# Fitting a nanobody to a Micrococcales permease

The starting design is a 115-residue nanobody that sits against a patch of loops and strands on its target, a permease from Micrococcales (the sequence may be a single domain).

Target sequence: MFDQAAVRITASTGLTLEFEQSFPYGPDDPYVSGMLVRAVGDHLQVEQRIILSLGSGGLSAFLYGLYDEFRGWAGERTWQSLEDELRVVARHDGHVHLRWEVTNRPYDDDSWTFSTTTHHGAGEDLRRIADAFHALLDTST

Starting nanobody: QVQLQESGGGLVQPGGSLRLSCAASGSVSSFALTGWYRQPPGKQREWVATILRDGELLYADSVKGRFAISRDNAKNTVYLQMNDLKPEDTAVYYCNALFRRRYSWGQGTQVTVSS

Computed backbone of the complex, before any changes:
């Protein structure tokens, strides 16, 4: 039975990213949690486990930070997961562009990387996404 | 496979200080995290402090302001400086590391705070 909440983000191309909480070391591990990311598009399926520290591993805080700067910022803002399986790169040109980079075993020579970009209104769209990740990953168990 | 060895434990008076060391067989700069846990007598193991690969430091509320975690990449060693020690800090202290999705643990070092 699948009873976990999920965060779903759909790109304009129809590609979807779905994020679920995971517990690679059990739900009682006081420090490490995880996330499972699935990307599904035309002729593409990618699935990768992401190791996180302390709930979202800073992902929700990163997104709230982008919301706090809704008027804009220069260059890129980046966040990456504890072992680099997921990297998020944000830029602002009136809207917020999030590039999601997913890498399997980033410490191996034969790793692969997949990336896709999603587009969001600055402000409330980002806050809702940050809220969704907070609810998904920042649970007391 | 990562091997970890703690040292520096001992008997100390309340208010005293100790510095624990955790020597690693691999490059500590490549570990996703390295941290300290402790197991007080008759209790479950509890988290104390962590240093992330990017250098971010995290502490349990009970040790904030008294303990400091640090890392020396050249010596492949992580330290826990423990100041203003209290009887409730008495425990076996373990270091751990997360590398390539696997936790490794040391054998532990005893810290006893007693008057």
């Amino acid at each position: 039975m699948f009873d976990q909440a999920a965060v779903r983000i759909t790109a304009s191309t129809g590609l979807t990213l779905e994020f679920e909480q995971s517990f690679p070391y059990g739900p009682d591990d006081p420090y490490v949690s995880g996330m499972l990311v699935r990307a599904v598009g035309d002729h593409l399926q990618v699935e990768q486990r992401i190791i996180l520290s302390l709930g979202s591993g800073g992902l929700s805080a990163f997104l709230y930070g982008l919301y706090d700067e809704f008027r804009g910022w220069a260059g890129e803002r980046t966040w990456q997961s504890l072992e680099d399986e997921l990297r998020v790169v944000a830029r602002h040109d009136g809207h917020v562009h999030l590039r999601w980079e997913v890498t399997n075993r980033p410490y191996d020579d034969d790793s692969w990387t997949f990336s896709t970009t999603t587009h969001h209104g600055a402000g409330e769209d980002l806050r809702r996404i940050a809220d969704a990740f907070h609810a998904l990953l920042d649970t007391s168990t | 496979q990562v091997q970890l060895q703690e040292s520096g434990g001992g008997l100390v008076q309340p208010g005293g200080s100790l510095r624990l060391s955790c020597a690693a067989s691999g490059s500590v700069s490549s570990f996703a995290l390295t941290g300290w846990y402790r197991q007080p007598p008759g209790k479950q193991r509890e988290w104390v402090a962590t240093i992330l690969r990017d250098g971010e430091l995290l502490y349990a509320d009970s040790v904030k302001g008294r303990f400091a975690i640090s890392r020396d990449n050249a010596k492949n060693t992580v330290y826990l400086q423990m100041n203003d020690l209290k009887p409730e800090d008495t425990a076996v202290y373990y270091c751990n590391a997360l590398f390539r999705r696997r936790y490794s643990w040391g054998q532990g070092t005893q810290v006893t705070v007693s008057s």

Numbering is sequential along each chain and follows no antibody scheme. The binder's CDR3 reaches from target Y25 and V32 to E83, E85 and Y107. CDR1 and CDR2 rest on target Y31 and the loop around L82, while the framework touches target P30.

Every structure here is computed, and every effect on binding is a model's judgment of the interface, not a measurement. Each design makes a substitution in the best binder so far, called the baseline.

## Around target Y31

Q: In CDR2, T50 rests against target Y31. What does T50->S do?

A: Predicted binding is essentially unchanged, and the baseline stays. Serine makes no lasting contact with the target, which suggests that threonine's touch on Y31 contributes little.

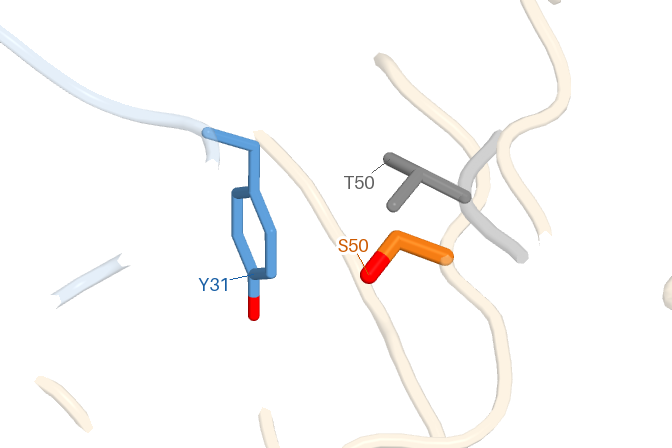
T50->S beside target Y31, with the old side chain in gray, the new one in orange and target residues in blue. Dashes in these pictures mark polar contacts in a single prediction; the text counts only contacts that most of the models share.

Q: L33 in CDR1 also leans on target Y31. How does L33->W fare?

A: It is predicted to bind far better and becomes the baseline. Tryptophan keeps target Y31 and extends to V32 and S53, so its broad ring probably covers surface that leucine cannot. Among other adjustments, binder R53 trades a hydrogen bond to the target's L82 backbone for a salt bridge with E83.

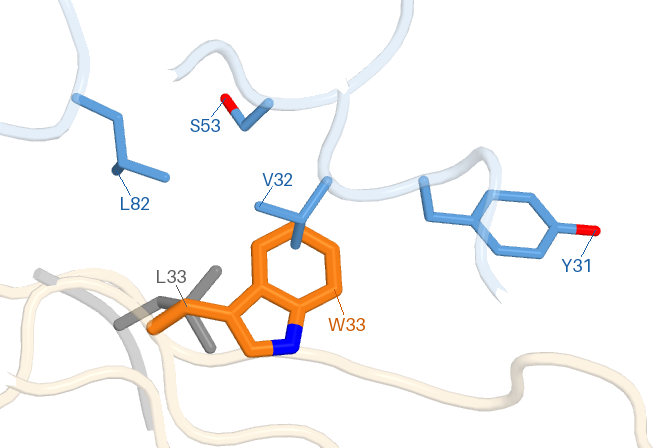
L33->W with target Y31, V32, S53 and L82.

## CDR3 and the acidic loops

Q: Binder Y103 touches target Y25, D29 and V32, and hydrogen-bonds to D29. What happens with Y103->L?

A: The design ranks worse. Leucine holds only target Y25, and binder W33 loses target Y31 and S53. The likely cost is giving up a polar partner for D29.

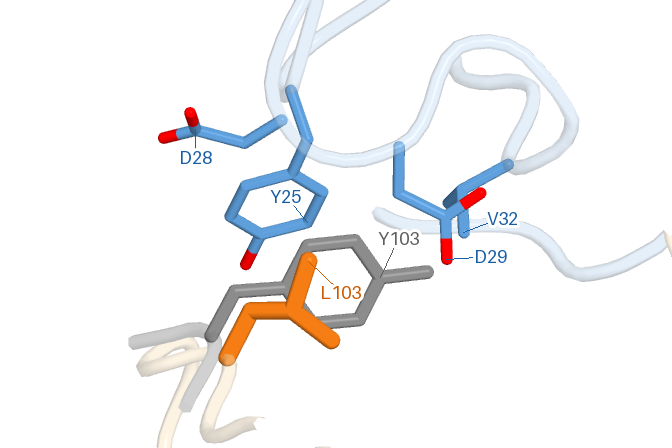
Y103->L with target Y25, D28, D29 and V32.

Q: Binder N96 has no consistent contact with the target. What about N96->E?

A: Predicted binding is sharply reduced, and the nanobody cannot be placed reliably. Asparagine may suit this spot near target D29 in a way its contacts do not reveal.

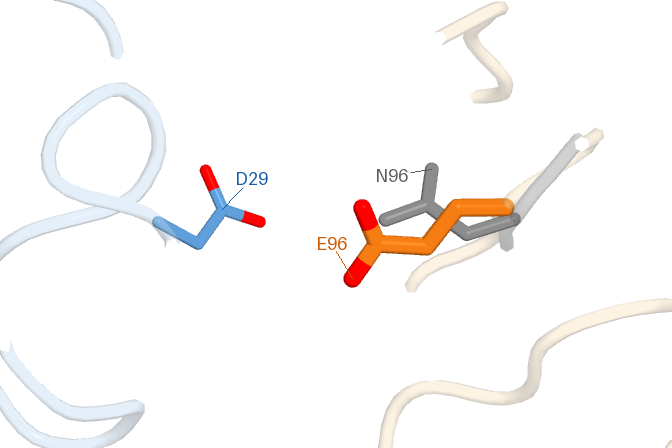
N96->E laid onto the baseline's pose, near target D29.

Q: And N96->G, which removes that same side chain altogether?

A: This design also comes out far behind in the prediction, with its placement uncertain. Since neither an acid nor glycine can stand in, asparagine may help shape CDR3.

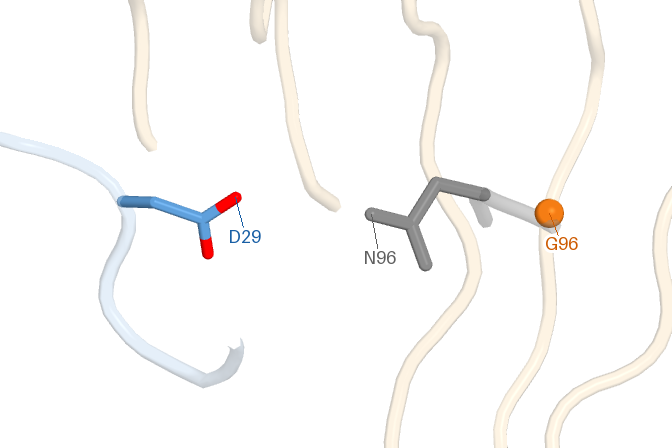
N96->G near target D29.

Q: Binder R100 lies against target Y107, and its backbone hydrogen-bonds to target E83. What does R100->W do?

A: The modelled interface deteriorates badly, leaving no trustworthy pose to inspect. A flexible, positive side chain plausibly suits these acidic surroundings better than a rigid ring.

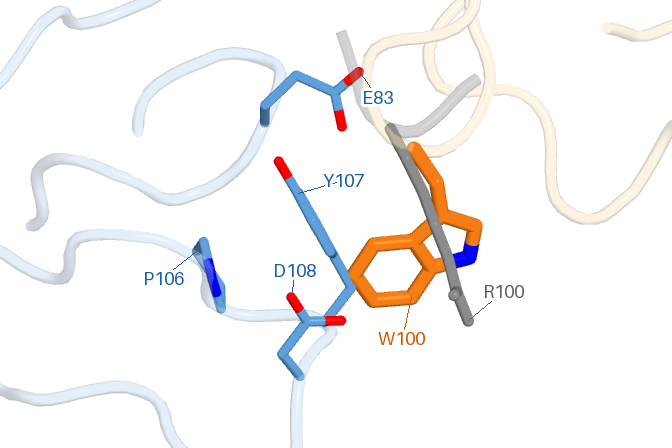
R100->W laid onto the baseline's pose, with target E83, P106, Y107 and D108.

Q: Binder R101 touches target I51, E83 and Y107, and its backbone hydrogen-bonds to Y25 and E83. How does R101->K compare?

A: It ranks about the same, so arginine stays. Lysine keeps those backbone bonds and forms a salt bridge with target E85, while binder R100 loses its backbone bond to E83. Either long, positive side chain seems to serve.

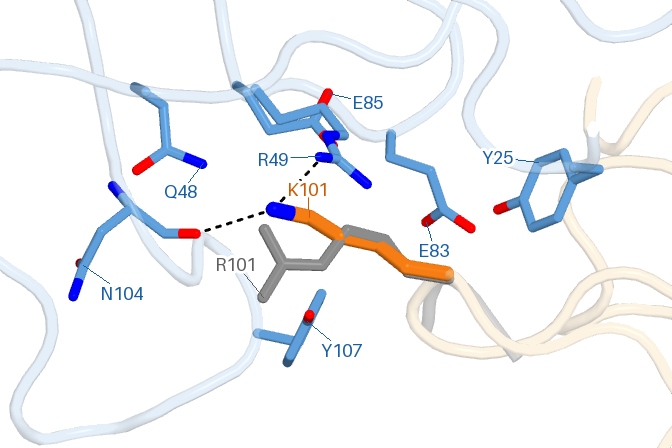
R101->K with target residues including Y25, E83, E85 and N104.

Q: Binder Y103 still lies on target Y25 and V32 and hydrogen-bonds to D29. What comes of Y103->K?

A: Predicted binding is greatly improved, and K103 joins W33 in the baseline. Lysine stays against target Y25 and forms a salt bridge with D29, which also gains a hydrogen bond from binder N96. Taken with the leucine result, this suggests that engaging D29 matters more than having a ring.

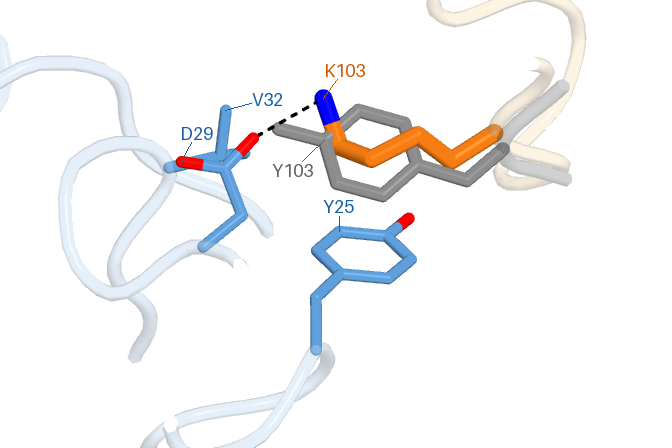
Y103->K with target Y25, D29 and V32.

## CDR1, CDR2 and target L82

Q: A32 in CDR1 sits against target L82. What is the effect of A32->Y?

A: The design ranks far worse. Tyrosine adds contact with target E83 and a hydrogen bond to Y107, but binder R53 and R100 lose their bonds to E83, and binder N96 loses its bond to D29. The extra bulk probably disturbs the surrounding fit.

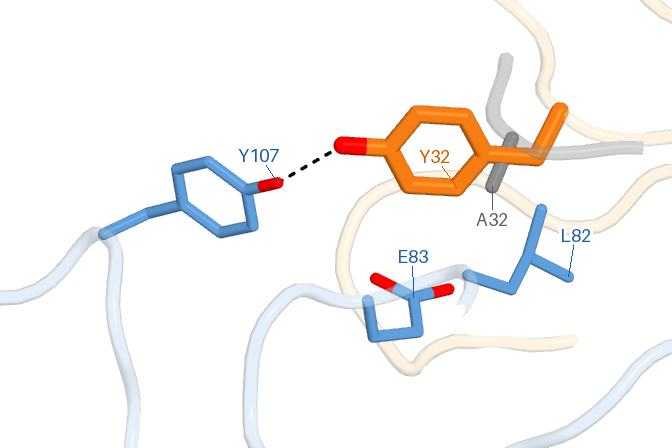
A32->Y with target L82, E83 and Y107.

Q: Binder T34 makes no persistent contact with the target. Does T34->V matter?

A: The prediction stays about level, and threonine is retained. Valine does not engage the target either, and its similar shape probably makes the exchange harmless.

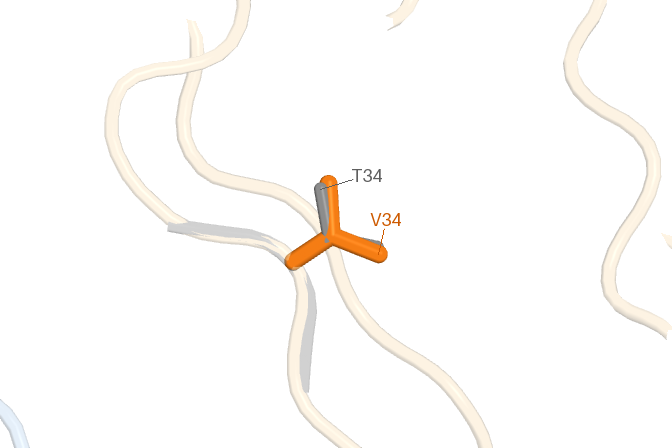
T34->V, with no target residue close enough to draw.

Q: L52 in CDR2 only grazes target S53 and L82. What follows from L52->W?

A: It is predicted to bind far worse. Tryptophan reaches target Y31, S53, L54 and L82, but the nanobody shifts, and binder W33, Y37 and W47 lose target S53, D29 and L54, respectively. The large ring appears to make room for itself at the expense of other contacts.

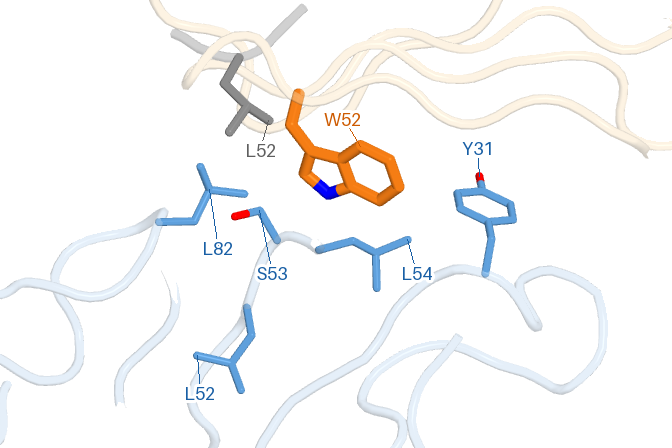
Binder L52->W with target Y31, L52, S53, L54 and L82.

Q: Back at binder A32, against target L82, how does A32->S do?

A: Predicted binding is about the same, so alanine stays. Serine keeps target L82 and hydrogen-bonds to E83, while binder R53 and R100 lose their own bonds to E83. A small side chain seems to fit, with gains and losses roughly cancelling.

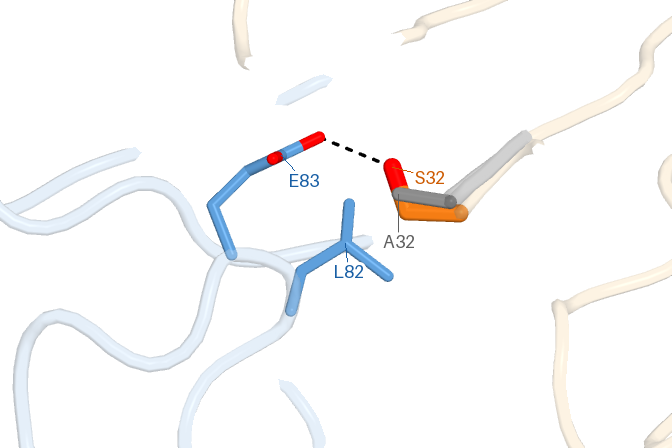
A32->S with target L82 and E83.

Q: What if that same contact with target L82 is changed by A32->K?

A: The design falls far behind in the prediction and has no dependable pose. Together with tyrosine and serine, this points to a size limit, even for a positive residue near the target's acids.

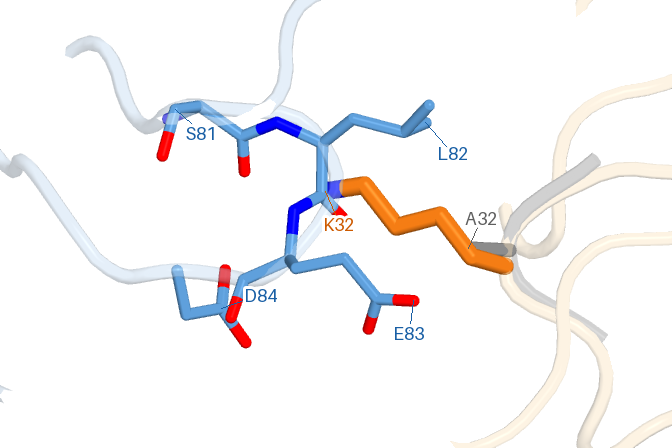
A32->K laid onto the baseline's pose, with target S81, L82, E83 and D84.

## CDR3 between target Y25 and Y107

Q: Binder R100 rests on target Y107, with a backbone hydrogen bond to E83. What does R100->T bring?

A: Predicted binding is greatly reduced. Threonine only brushes target E83, and neither it nor binder R101 touches Y107. With both threonine and tryptophan faring poorly, arginine's reach and charge probably matter here.

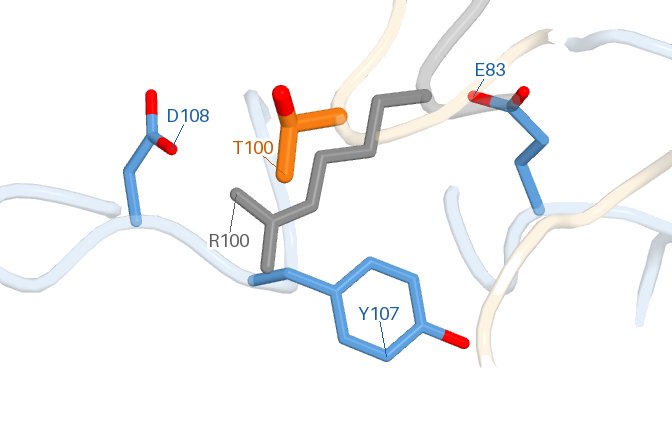
R100->T with target E83, Y107 and D108.

Q: Binder L98 touches target Y25, L82 and E83. How does L98->I turn out?

A: The modelled interface improves, and I98 enters the baseline. Isoleucine keeps target Y25 and exchanges L82 and E83 for V32. Branching closer to the backbone may fit it more neatly against this nonpolar patch.

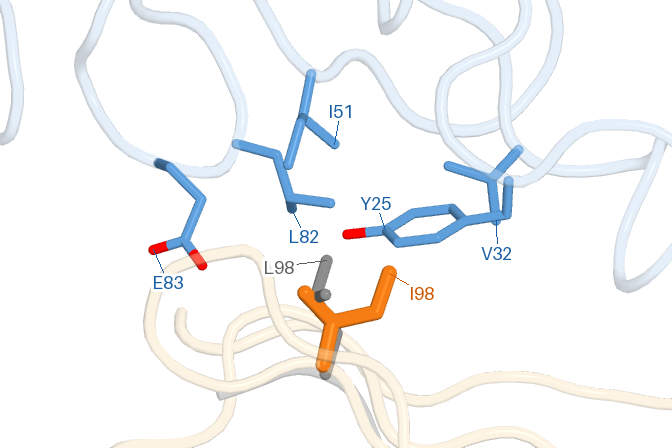
L98->I with target Y25, V32, I51, L82 and E83.

Q: Besides its backbone bonds, binder R101 now touches target I51, hydrogen-bonds to the R49 backbone and forms a salt bridge with E85. What about R101->M?

A: It ranks worse, so arginine remains. Methionine keeps the backbone bonds to target Y25 and E83 and lies against R49 and I51, but loses the salt bridge and the R49 hydrogen bond. Since lysine is tolerated, the missing charge is the likely cause.

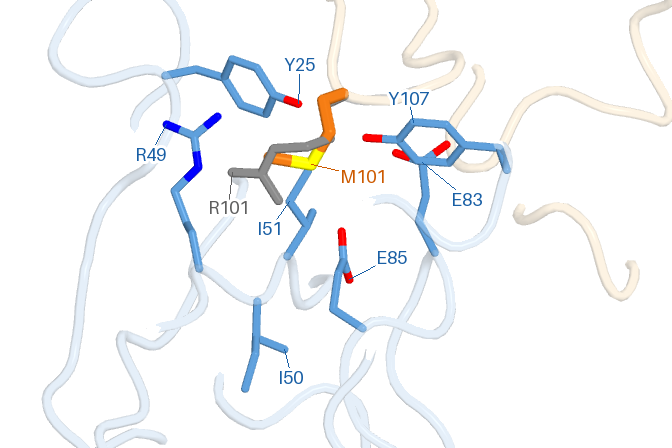
R101->M with target residues including Y25, R49, I51, E83 and E85.

## The whole interface

The best design overall is L33->W/L98->I/Y103->K. It is predicted to bind far better than the starting nanobody, and its interface is modelled with confidence.

Final sequence: QVQLQESGGGLVQPGGSLRLSCAASGSVSSFAWTGWYRQPPGKQREWVATILRDGELLYADSVKGRFAISRDNAKNTVYLQMNDLKPEDTAVYYCNAIFRRRKSWGQGTQVTVSS

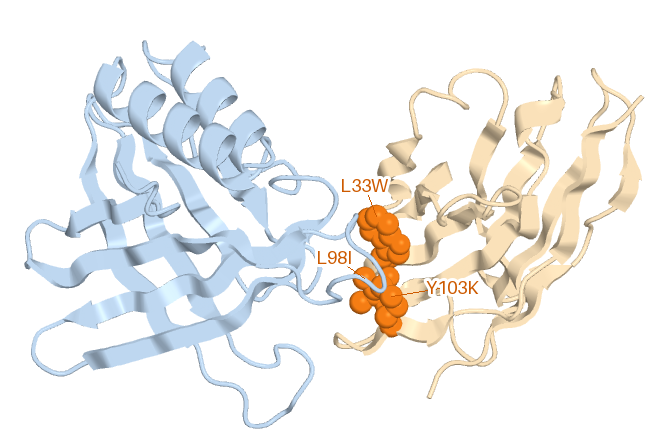
The final complex, with the target in pale blue, the binder in pale orange and the L33->W/L98->I/Y103->K side chains as orange spheres.

The predictions favor a binder that pairs well-fitted nonpolar contacts with partners for the target's acids. For packing, they prefer tryptophan at binder position 33, which ends up over target V32, S53 and L82, and isoleucine at 98, against target Y25 and V32. At target D29, they favor lysine at binder position 103 alongside asparagine at 96. Around target E83, E85 and Y107, they favor arginine at binder position 100 and either arginine or lysine at 101.

Conservative substitutions at binder positions 34 and 50 make little predicted difference. The changes to avoid are large side chains at 32, a bulky ring at 52, replacing N96, a purely nonpolar residue at 103, and losing the positive charge at 100 or 101. On this surface, a bigger side chain seems to help only where the rest of the interface can accommodate it.